# An antibody Fv against a DUF4177 protein

The target is a DUF4177 domain-containing protein from Hoylesella. Its binding site spans an exposed strand, a neighbouring helix and nearby loops.

Target sequence: MQQKVITIAKRFQAVDQYYLNLDSITKDINDKGWIIKQIISTSFEHQPFGQEARYPVLAVTLLIEHP

Starting Fv: VH: EVQLVESGGGVVQPGGSLRLSCVASGFDFEFTDMNWVRQAPGKGLEWVAFVRLDGKTKYYAESVRGRFTISRDDSKNTVFLQMDSLRPEDTAIYYCAKPIPSGGIFLVDSEDDHWGQGTLVTVSS VL: QSALTQPASVSGSPGQSITISCTGTTSNLGGDNYVSWYQQHPGKAPKAIIFDDRYLLSGISNRFSGSKFGNTASLTISGLQAEDEADYYCAAWIGNSRLLFGGGTKVTVL

Structure prediction before any mutation:
């Protein structure tokens, strides 16, 4: 049994809804033999102040396990 | 720490075949899309092929479609480029690259690109 | 797909600002085609310096800036230094994770 922590994200465009659809990446994780055990955290991130005017990033940190 | 090491280049006659390999380390290869990009001597960059982390979604430049096949083996952290029916215009340094993210979902721990040192393919008679 | 059009060369003296243009079409640059810029020193692999039209990659000097208006993207290097002498390529995402490069611009520092 093997565990791994991964953080995946999406950089949004100038759209009116900011949400992260995990269906495709969940399928990819499962097809590789991993299962998602836990969503450890979620974050909504603006870029550092030294990089102006970026669209936000929504990120999810997952605990995944390979039986 | 990220490393990409290409191999398999060499000299081949027109119509021949070569298989390039690129071994990756220092990042989660199995969750990362991969590119091949080439550069003919004294010329600019040309994107060649892309393979998604699923190993199934693949795209090719029109100049190589039908002749080149990209593939990956996640158990060996390796991406391949099978090049068949080689032509003199395929002569180039071939780079494998971990690209900057392109829209979709990506691993946050690295937004930077990484490139190998390249492997030279020469197609001449 | 046609390459994006860049000038073959641009030169400047140390401390000056220079701008490299990158021109495409509405379908390959002027629409929702995010532009990136790559620097390549002689004998080295390329490295991305700008992504999503204007944002610096980690560790890249803020002397570099990118912009896009209409069908033209621009890379500006202010405070030109000797180490900026390199080839520069624009690239645009043109759908299906495909990347279209410009022809490249050789920057010479006089």
């Amino acid at each position: 049994m093997q565990q791994k922590v991964i953080t995946i994200a999406k950089r949004f465009q100038a759209v009116d809804q900011y949400y992260l659809n995990l269906d495709s990446i969940t399928k990819d994780i499962n097809d590789k033999g991993w299962i998602i055990k836990q969503i450890i955290s979620t974050s909504f991130e603006h870029q550092p102040f030294g990089q102006e005017a970026r669209y936000p990033v929504l990120a999810v940190t997952l605990l995944i396990e390979h039986p | 720490e990220v490393q990409l090491v290409e191999s398999g280049g060499g000299v081949v006659q027109p119509g021949g075949s070569l298989r390039l390999s690129c071994v990756a380390s220092g990042f989660d290869f199995e969750f990362t899309d991969m590119n091949w990009v080439r550069q003919a001597p004294g010329k600019g960059l040309e994107w060649v092929a892309f393979v998604r982390l699923d190993g199934k979604t693949k795209y090719y430049a029109e100049s190589v479609r039908g002749r080149f096949t990209i593939s990956r083996d996640d158990s060996k952290n390796t991406v391949f480029l099978q090049m068949d029916s080689l032509r003199p215009e395929d002569t180039a340094i071939y780079y494998c690259a971990k690209p900057i993210p392109s829209g979709g979902i990506f691993l946050v721990d690295s937004e930077d690109d990484h490139w190998g040192q390249g492997t030279l393919v020469t197609v001449s008679s | 797909q046609s390459a994006l059009t860049q000038p073959a060369s641009v030169s400047g003296s140390p401390g000056q600002s220079i701008t490299i243009s990158c021109t495409g079409t509405t379908s390959n640059l002027g629409g929702d085609n995010y532009v990136s810029w790559y620097q390549q020193h002689p004998g080295k692999a390329p490295k991305a310096i700008i992504f999503d039209d204007r944002y610096l990659l980690s560790g890249i000097s803020n002397r570099f800036s990118g912009s896009k208006f209409g069908n033209t993207a621009s890379l500006t290097i202010s405070g030109l230094q000797a180490e900026d002498e390199a080839d520069y390529y624009c690239a645009a995402w043109i759908g299906n994770s495909r990347l279209l490069f410009g022809g490249g611009t050789k920057v010479t520092v006089l």

All structures and outcomes here come from computer prediction, with no binding measured. Numbering is sequential along each chain. Binder residues carry VH or VL, and residues without that prefix belong to the target.

## The helix, the strand and the Gln13 loop

Should the variant with VH R52V, G104S and V108T be considered a downgrade from the start? VH Arg52 forms a salt bridge with target Asp28, VH Gly104 grazes Ala9 and Lys10, and VH Val108 pairs its backbone with Thr7.

Yes, it is a predicted downgrade. VH Ser104 adds a backbone hydrogen bond to Arg11 and VH Thr108 keeps the valine's contacts, but VH Val52 makes no lasting contact. The lost salt bridge may outweigh the gain.

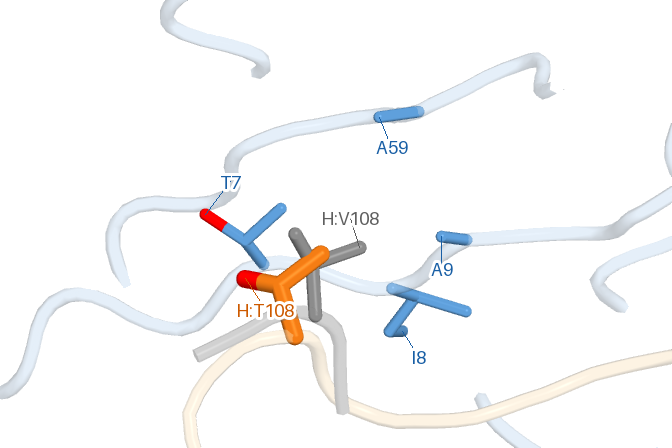
VH V108T beside target Thr7 and Ala9, with the old side chain gray, the new one orange and target residues blue. Dashes in these pictures mark polar contacts in a single prediction; the text counts only contacts that most of the models share.

What is the verdict on VL Y34W? The tyrosine rests against Gln13 and hydrogen-bonds to it.

The mutation is predicted to be beneficial, and this variant becomes the current lead. VL Trp34 lies against target Arg11, Phe12, Gln13 and Tyr55. Its broader ring probably covers enough surface to offset losing both the hydrogen bond and the salt bridge from VH Glu111 to Arg11.

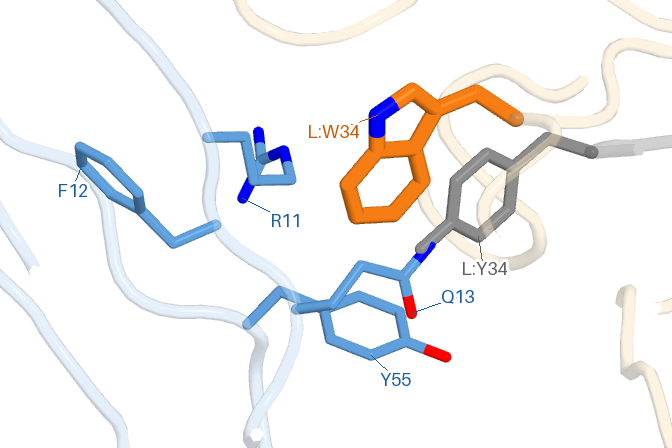
VL Y34W with target Arg11, Phe12, Gln13 and Tyr55.

Is the Fv predicted to bind better with VH F106Y plus VL D32G and D53N? VH Phe106 pairs its backbone with Ala9, VL Asp32 touches Gln13, and VL Asp53 hydrogen-bonds to target Tyr55.

Yes, predicted binding is better, and all three mutations are carried forward. VH Tyr106 adds packing against Ala9, VL Gly32 bonds to Gln13 through its backbone, and VL Asn53 keeps the hydrogen bond. A closer fit along the strand and loop may explain the gain, though no mutation can be credited alone.

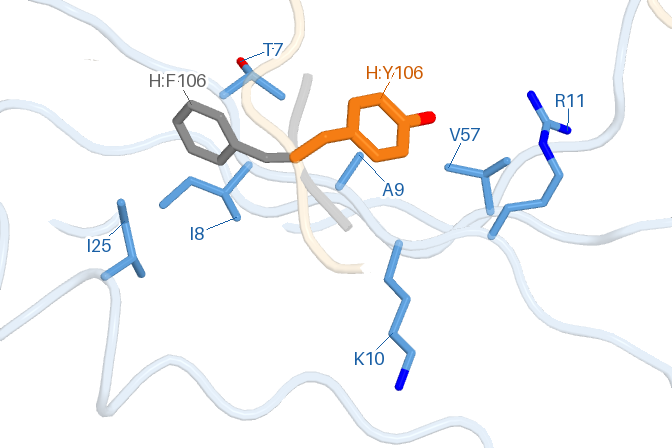
VH F106Y near target Ala9, Lys10 and Arg11.

## The Ile8–Ile25 patch and Arg11

Could VH E30I and I105Y plus VL R54K cost the binder some of its predicted grip? VH Glu30 forms a salt bridge with Lys4 and hydrogen-bonds to target Trp34. VH Ile105 touches Lys10 and Leu20, and VL Arg54 leans on target Tyr55.

Yes, the modelled grip loosens. VH Tyr105 reaches target Ile8, Ile25 and Asp28, and VL Lys54 pairs with target Glu52. VH Ile30 lies against Lys32 but cannot replace the glutamate's polar bonds, which is one possible cause.

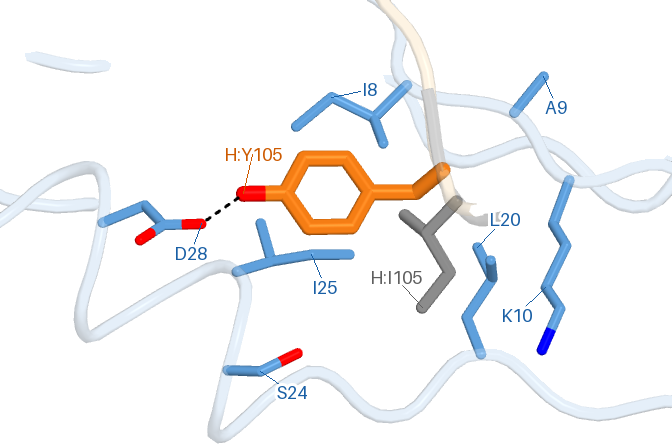
VH I105Y near target Ile8, Ile25 and Asp28.

Do VH R52N plus VL D52Q and L56Y cost us anything in computed binding? VH Arg52 and VL Asp52 form salt bridges with target Asp28 and Arg11 respectively, while VL Leu56 has no stable contact.

Yes, much predicted binding is lost. VH Asn52 hardly reaches target Asp28, VL Gln52 hydrogen-bonds to Arg11, and VL Tyr56 remains unengaged. Removing both charge pairs together is a plausible cause.

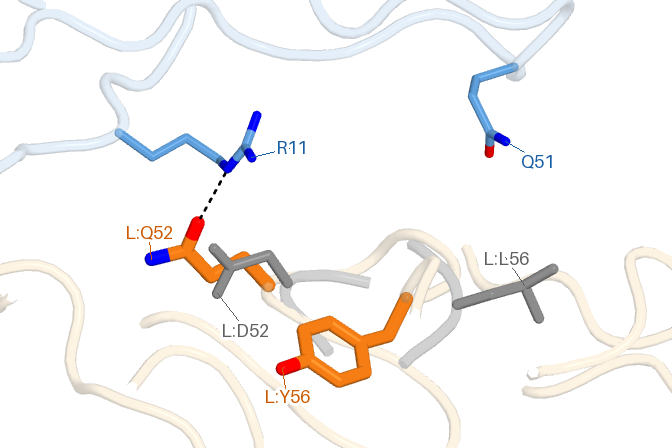
VL D52Q and L56Y with target Arg11 and Gln51.

Is the variant with VH I105Y and D109G plus VL D52Y a downgrade from the current lead? VH Ile105 touches Lys10 and Leu20, VH Asp109 has no regular partner on the target, and VL Asp52 pairs with Arg11.

No, it is a predicted upgrade and becomes the current lead. VH Tyr105 nestles among Ile8, Lys10, Leu20, Asn21 and Ile25, hydrogen-bonding to the Asn21 backbone. VL Tyr52 lies against Arg11 without a salt bridge, and VH Gly109 makes no lasting contact.

A ring with a polar tip seems suited to this largely hydrophobic patch. However, VH I105Y also appears in an earlier losing variant, where it bonds to target Asp28, so its placement or the accompanying mutations probably matter.

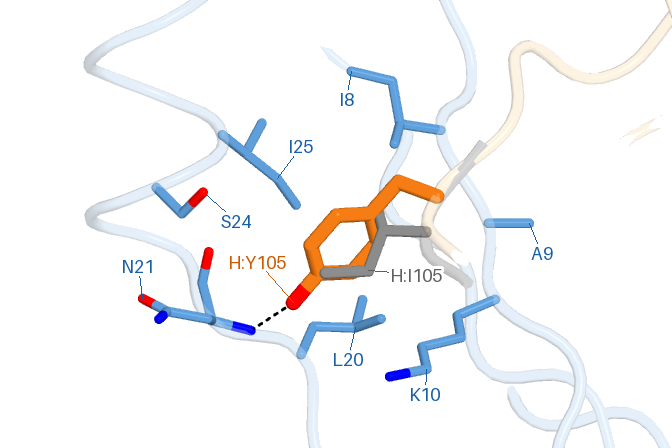
VH I105Y among target Ile8, Lys10, Leu20, Asn21 and Ile25.

## CDR-H3 along the strand

What is the verdict on VH V108D plus VL G32Y and N53T? VH Val108 packs against Thr7 and pairs with its backbone. VL Gly32 bonds to Gln13, and VL Asn53 to target Tyr55.

The set is predicted to be strongly detrimental. VH Asp108 only grazes Thr7, VL Tyr32 meets Val15, and VL Thr53 loses contact. A charge beside the strand may disrupt backbone pairing, compounding the lost VL hydrogen bonds.

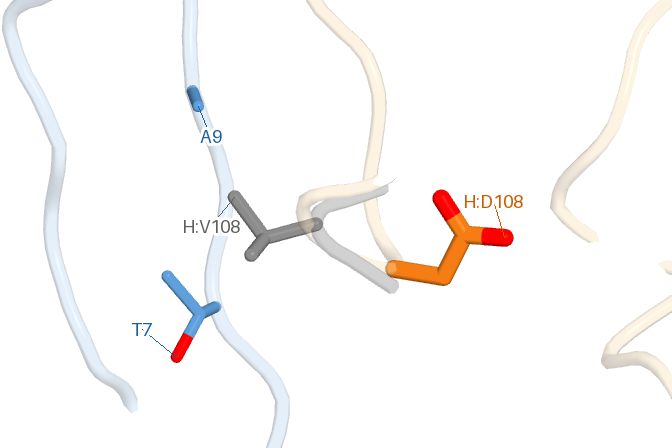
VH V108D beside target Thr7 and Ala9.

Is the Fv expected to bind better with VH G103F and Y106P plus VL Y52S? VH Gly103 skims Lys10, VH Tyr106 pairs with the Ala9 backbone and covers Ala9 and Lys10, and VL Tyr52 rests on Arg11.

No, predicted binding is worse. VH Phe103 meets Arg11 as VL Ser52 nearly lets go, and VH Pro106 touches Leu20. Proline has no backbone NH to donate, and the Ala9 bond passes to VH Leu107, suggesting a less favorable alignment of the loop.

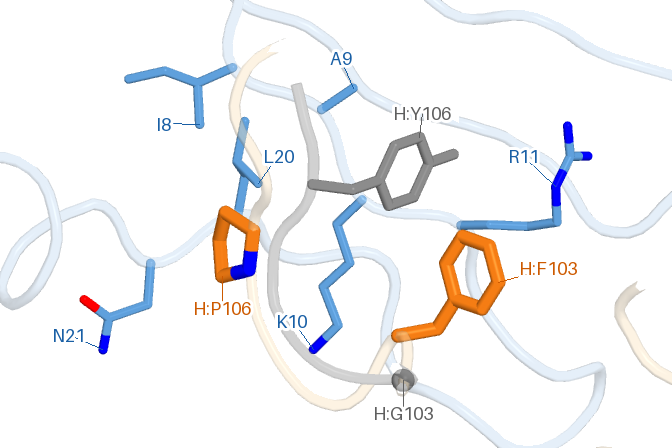
VH Y106P and G103F near target Ala9, Arg11 and Leu20, with the old binder laid onto the new pose.

Could VH D54S and Y105N plus VL Y52D weaken the binder's modelled grip? VH Asp54 has no stable contact, VH Tyr105 fills the Ile8–Ile25 patch, and VL Tyr52 lies against Arg11.

Yes, the computed grip loosens sharply. VH Ser54 touches target Asp28 and VL Asp52 restores the Arg11 salt bridge, but VH Asn105 only brushes Ala9. Uncovering the hydrophobic patch probably costs more than these contacts return.

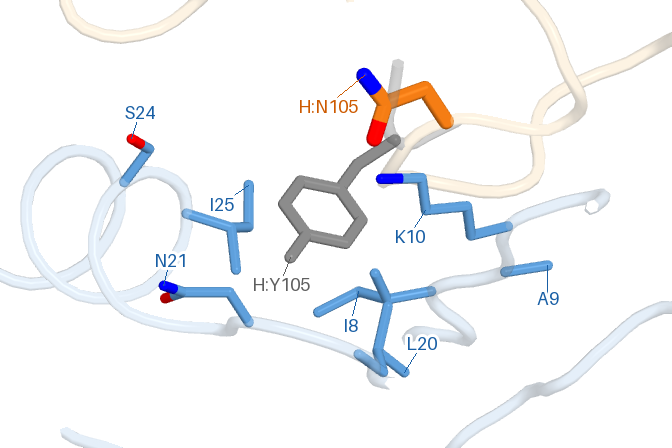
VH Y105N with target Ile8, Ala9, Leu20 and Ile25.

## Aromatic contacts across VL and CDR-H3

Do VL G32L, W34N and Y52R cost us any modelled binding? VL Gly32 bonds to Gln13, VL Trp34 spans target Arg11 to Gln13 and Tyr55, and VL Tyr52 covers Arg11.

Yes, the predicted loss is large. VL Leu32 touches Gln13 without the backbone bond, VL Asn34 scarcely reaches it, and VL Arg52 puts positive charge beside Arg11. Lost ring packing and charge repulsion may both contribute.

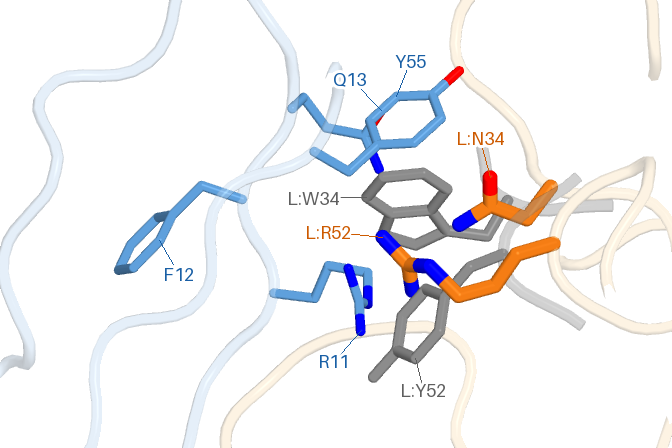
VL Y52R and W34N with target Arg11, Phe12, Gln13 and Tyr55.

Should VH Y106L count as a downgrade from the current lead? The tyrosine sits against Ala9 and Lys10 while its backbone pairs with Ala9.

Yes, it is a large predicted downgrade. VH Leu106 keeps the backbone bond but loses the packing. Nearby, VH Tyr105 releases Asn21 and VH Leu107 releases Ile6, so the ring probably helps position this whole stretch of loop.

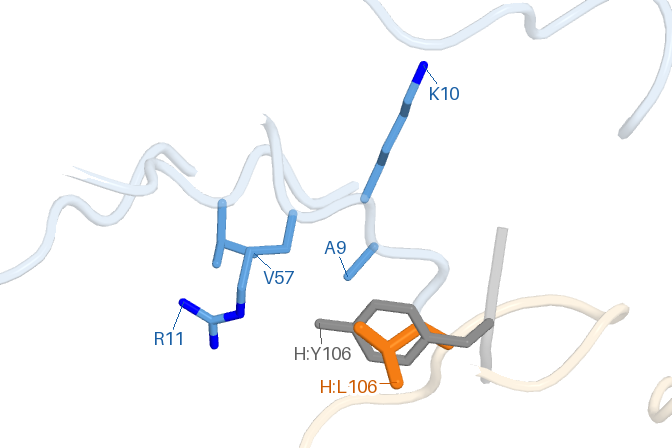
VH Y106L beside target Ala9, Lys10, Arg11 and Val57.

What is the verdict on VH Y105W plus VL N53M and Y55K? VH Tyr105 bonds to Asn21 from the hydrophobic patch, and VL Asn53 bonds to target Tyr55. VL Tyr55 lies against target Arg11, Arg54 and Tyr55.

The combination is modelled as detrimental. VH Trp105 keeps Ile8 and Ile25 but bonds to target Asp28 instead. VL Met53 makes only glancing contact and VL Lys55 disengages, perhaps because lysine suits an arginine-bearing surface poorly.

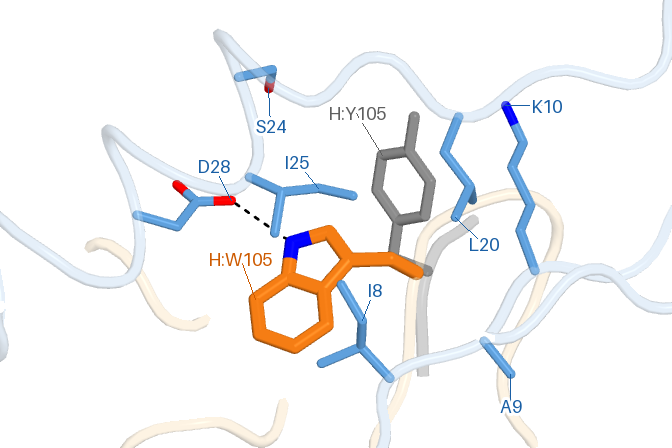
VH Y105W near target Ile8, Ile25 and Asp28.

Is the Fv predicted to bind better with VH G103A plus VL W34S and Y55P? VH Gly103 skims Lys10, while VL Trp34 and VL Tyr55 both cover the surface around target Arg11 and Tyr55.

No, predicted binding is far worse. VH Ala103 adds no contact, VL Ser34 just brushes Gln13, and VL Pro55 loses touch. Removing both rings likely strips away much of the VL packing.

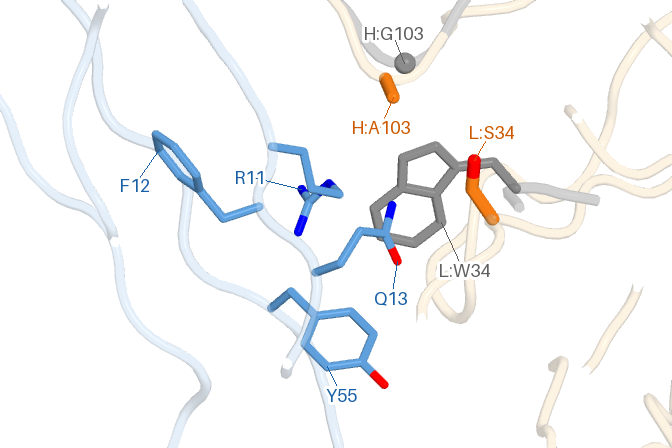
VL W34S and VH G103A with target Arg11, Phe12, Gln13 and Tyr55.

Could VH L53M and V108I plus VL W34F cost some of the computed grip? VH Leu53 contacts target Asp28 and Lys32, VH Val108 pairs with Thr7, and VL Trp34 covers target Arg11, Phe12, Gln13 and Tyr55.

Yes, the predicted grip loosens greatly. Both VH replacements keep their contacts, with VH Ile108 adding Ala9, while VL Phe34 misses Phe12. Elsewhere, VH Phe31 loses Ile29 and VL Tyr55 loses target Arg54. The smaller ring may matter, but these modest changes do not fully explain so large a drop.

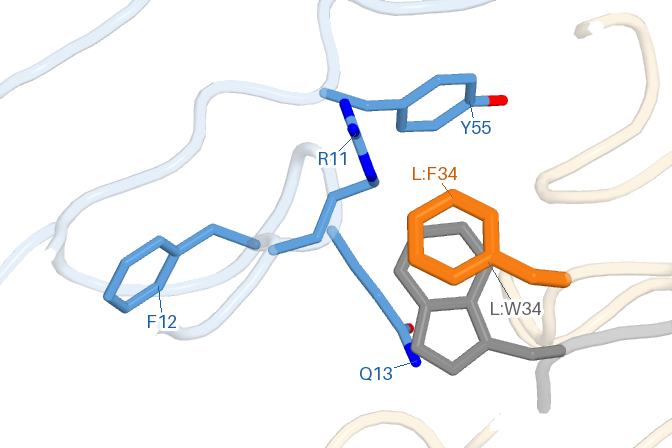
VL W34F with target Arg11, Phe12, Gln13 and Tyr55.

Does VH Y105V cost us anything in modelled binding? The tyrosine touches Ile8, Lys10, Leu20, Asn21 and Ile25 and bonds to the Asn21 backbone.

Yes, predicted binding falls. VH Val105 retains only Ile8. Hydrophobic character alone seems insufficient here, since valine lacks the tyrosine's reach and hydroxyl.

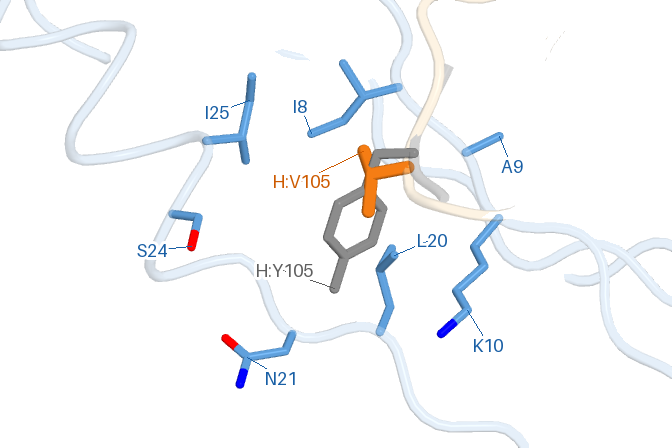
VH Y105V among target Ile8, Lys10, Leu20, Asn21 and Ile25.

## The whole interface

The best design carries VH I105Y, F106Y and D109G with VL D32G, Y34W, D52Y and D53N. It is predicted to bind far better than the start, and its interface is modelled with confidence.

Final Fv: VH: EVQLVESGGGVVQPGGSLRLSCVASGFDFEFTDMNWVRQAPGKGLEWVAFVRLDGKTKYYAESVRGRFTISRDDSKNTVFLQMDSLRPEDTAIYYCAKPIPSGGYYLVGSEDDHWGQGTLVTVSS VL: QSALTQPASVSGSPGQSITISCTGTTSNLGGGNWVSWYQQHPGKAPKAIIFYNRYLLSGISNRFSGSKFGNTASLTISGLQAEDEADYYCAAWIGNSRLLFGGGTKVTVL

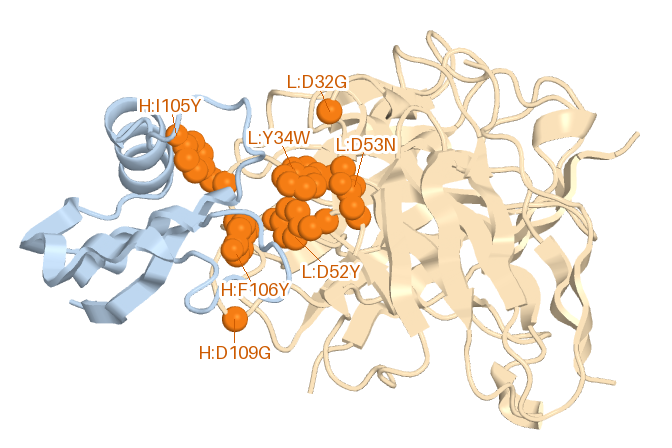
The final complex, with the target pale blue, the binder pale orange and side chains that differ from the start as orange spheres.

The predictions favor broad aromatic contacts, with single mutations giving the clearest evidence. They prefer tryptophan at VL 34 across Arg11 to Gln13, tyrosine at VH 105 between strand and helix, and a ring at VH 106 over Ala9 and Lys10.

Less directly, they favor keeping the backbone pairing of VH 106 and VH Val108 with the strand, the salt bridge from VH Arg52 to target Asp28, and the polar bonds of VH Glu30. Around target Arg11, Gln13 and Tyr55, the preferred combination has tyrosines at VL 52 and VL 55, with hydrogen bonds from VL Gly32 and VL Asn53.

The predictions argue against shrinking the key rings. From combined mutations, they also suggest avoiding proline or negative charge in the strand-pairing segment and positive charge beside Arg11.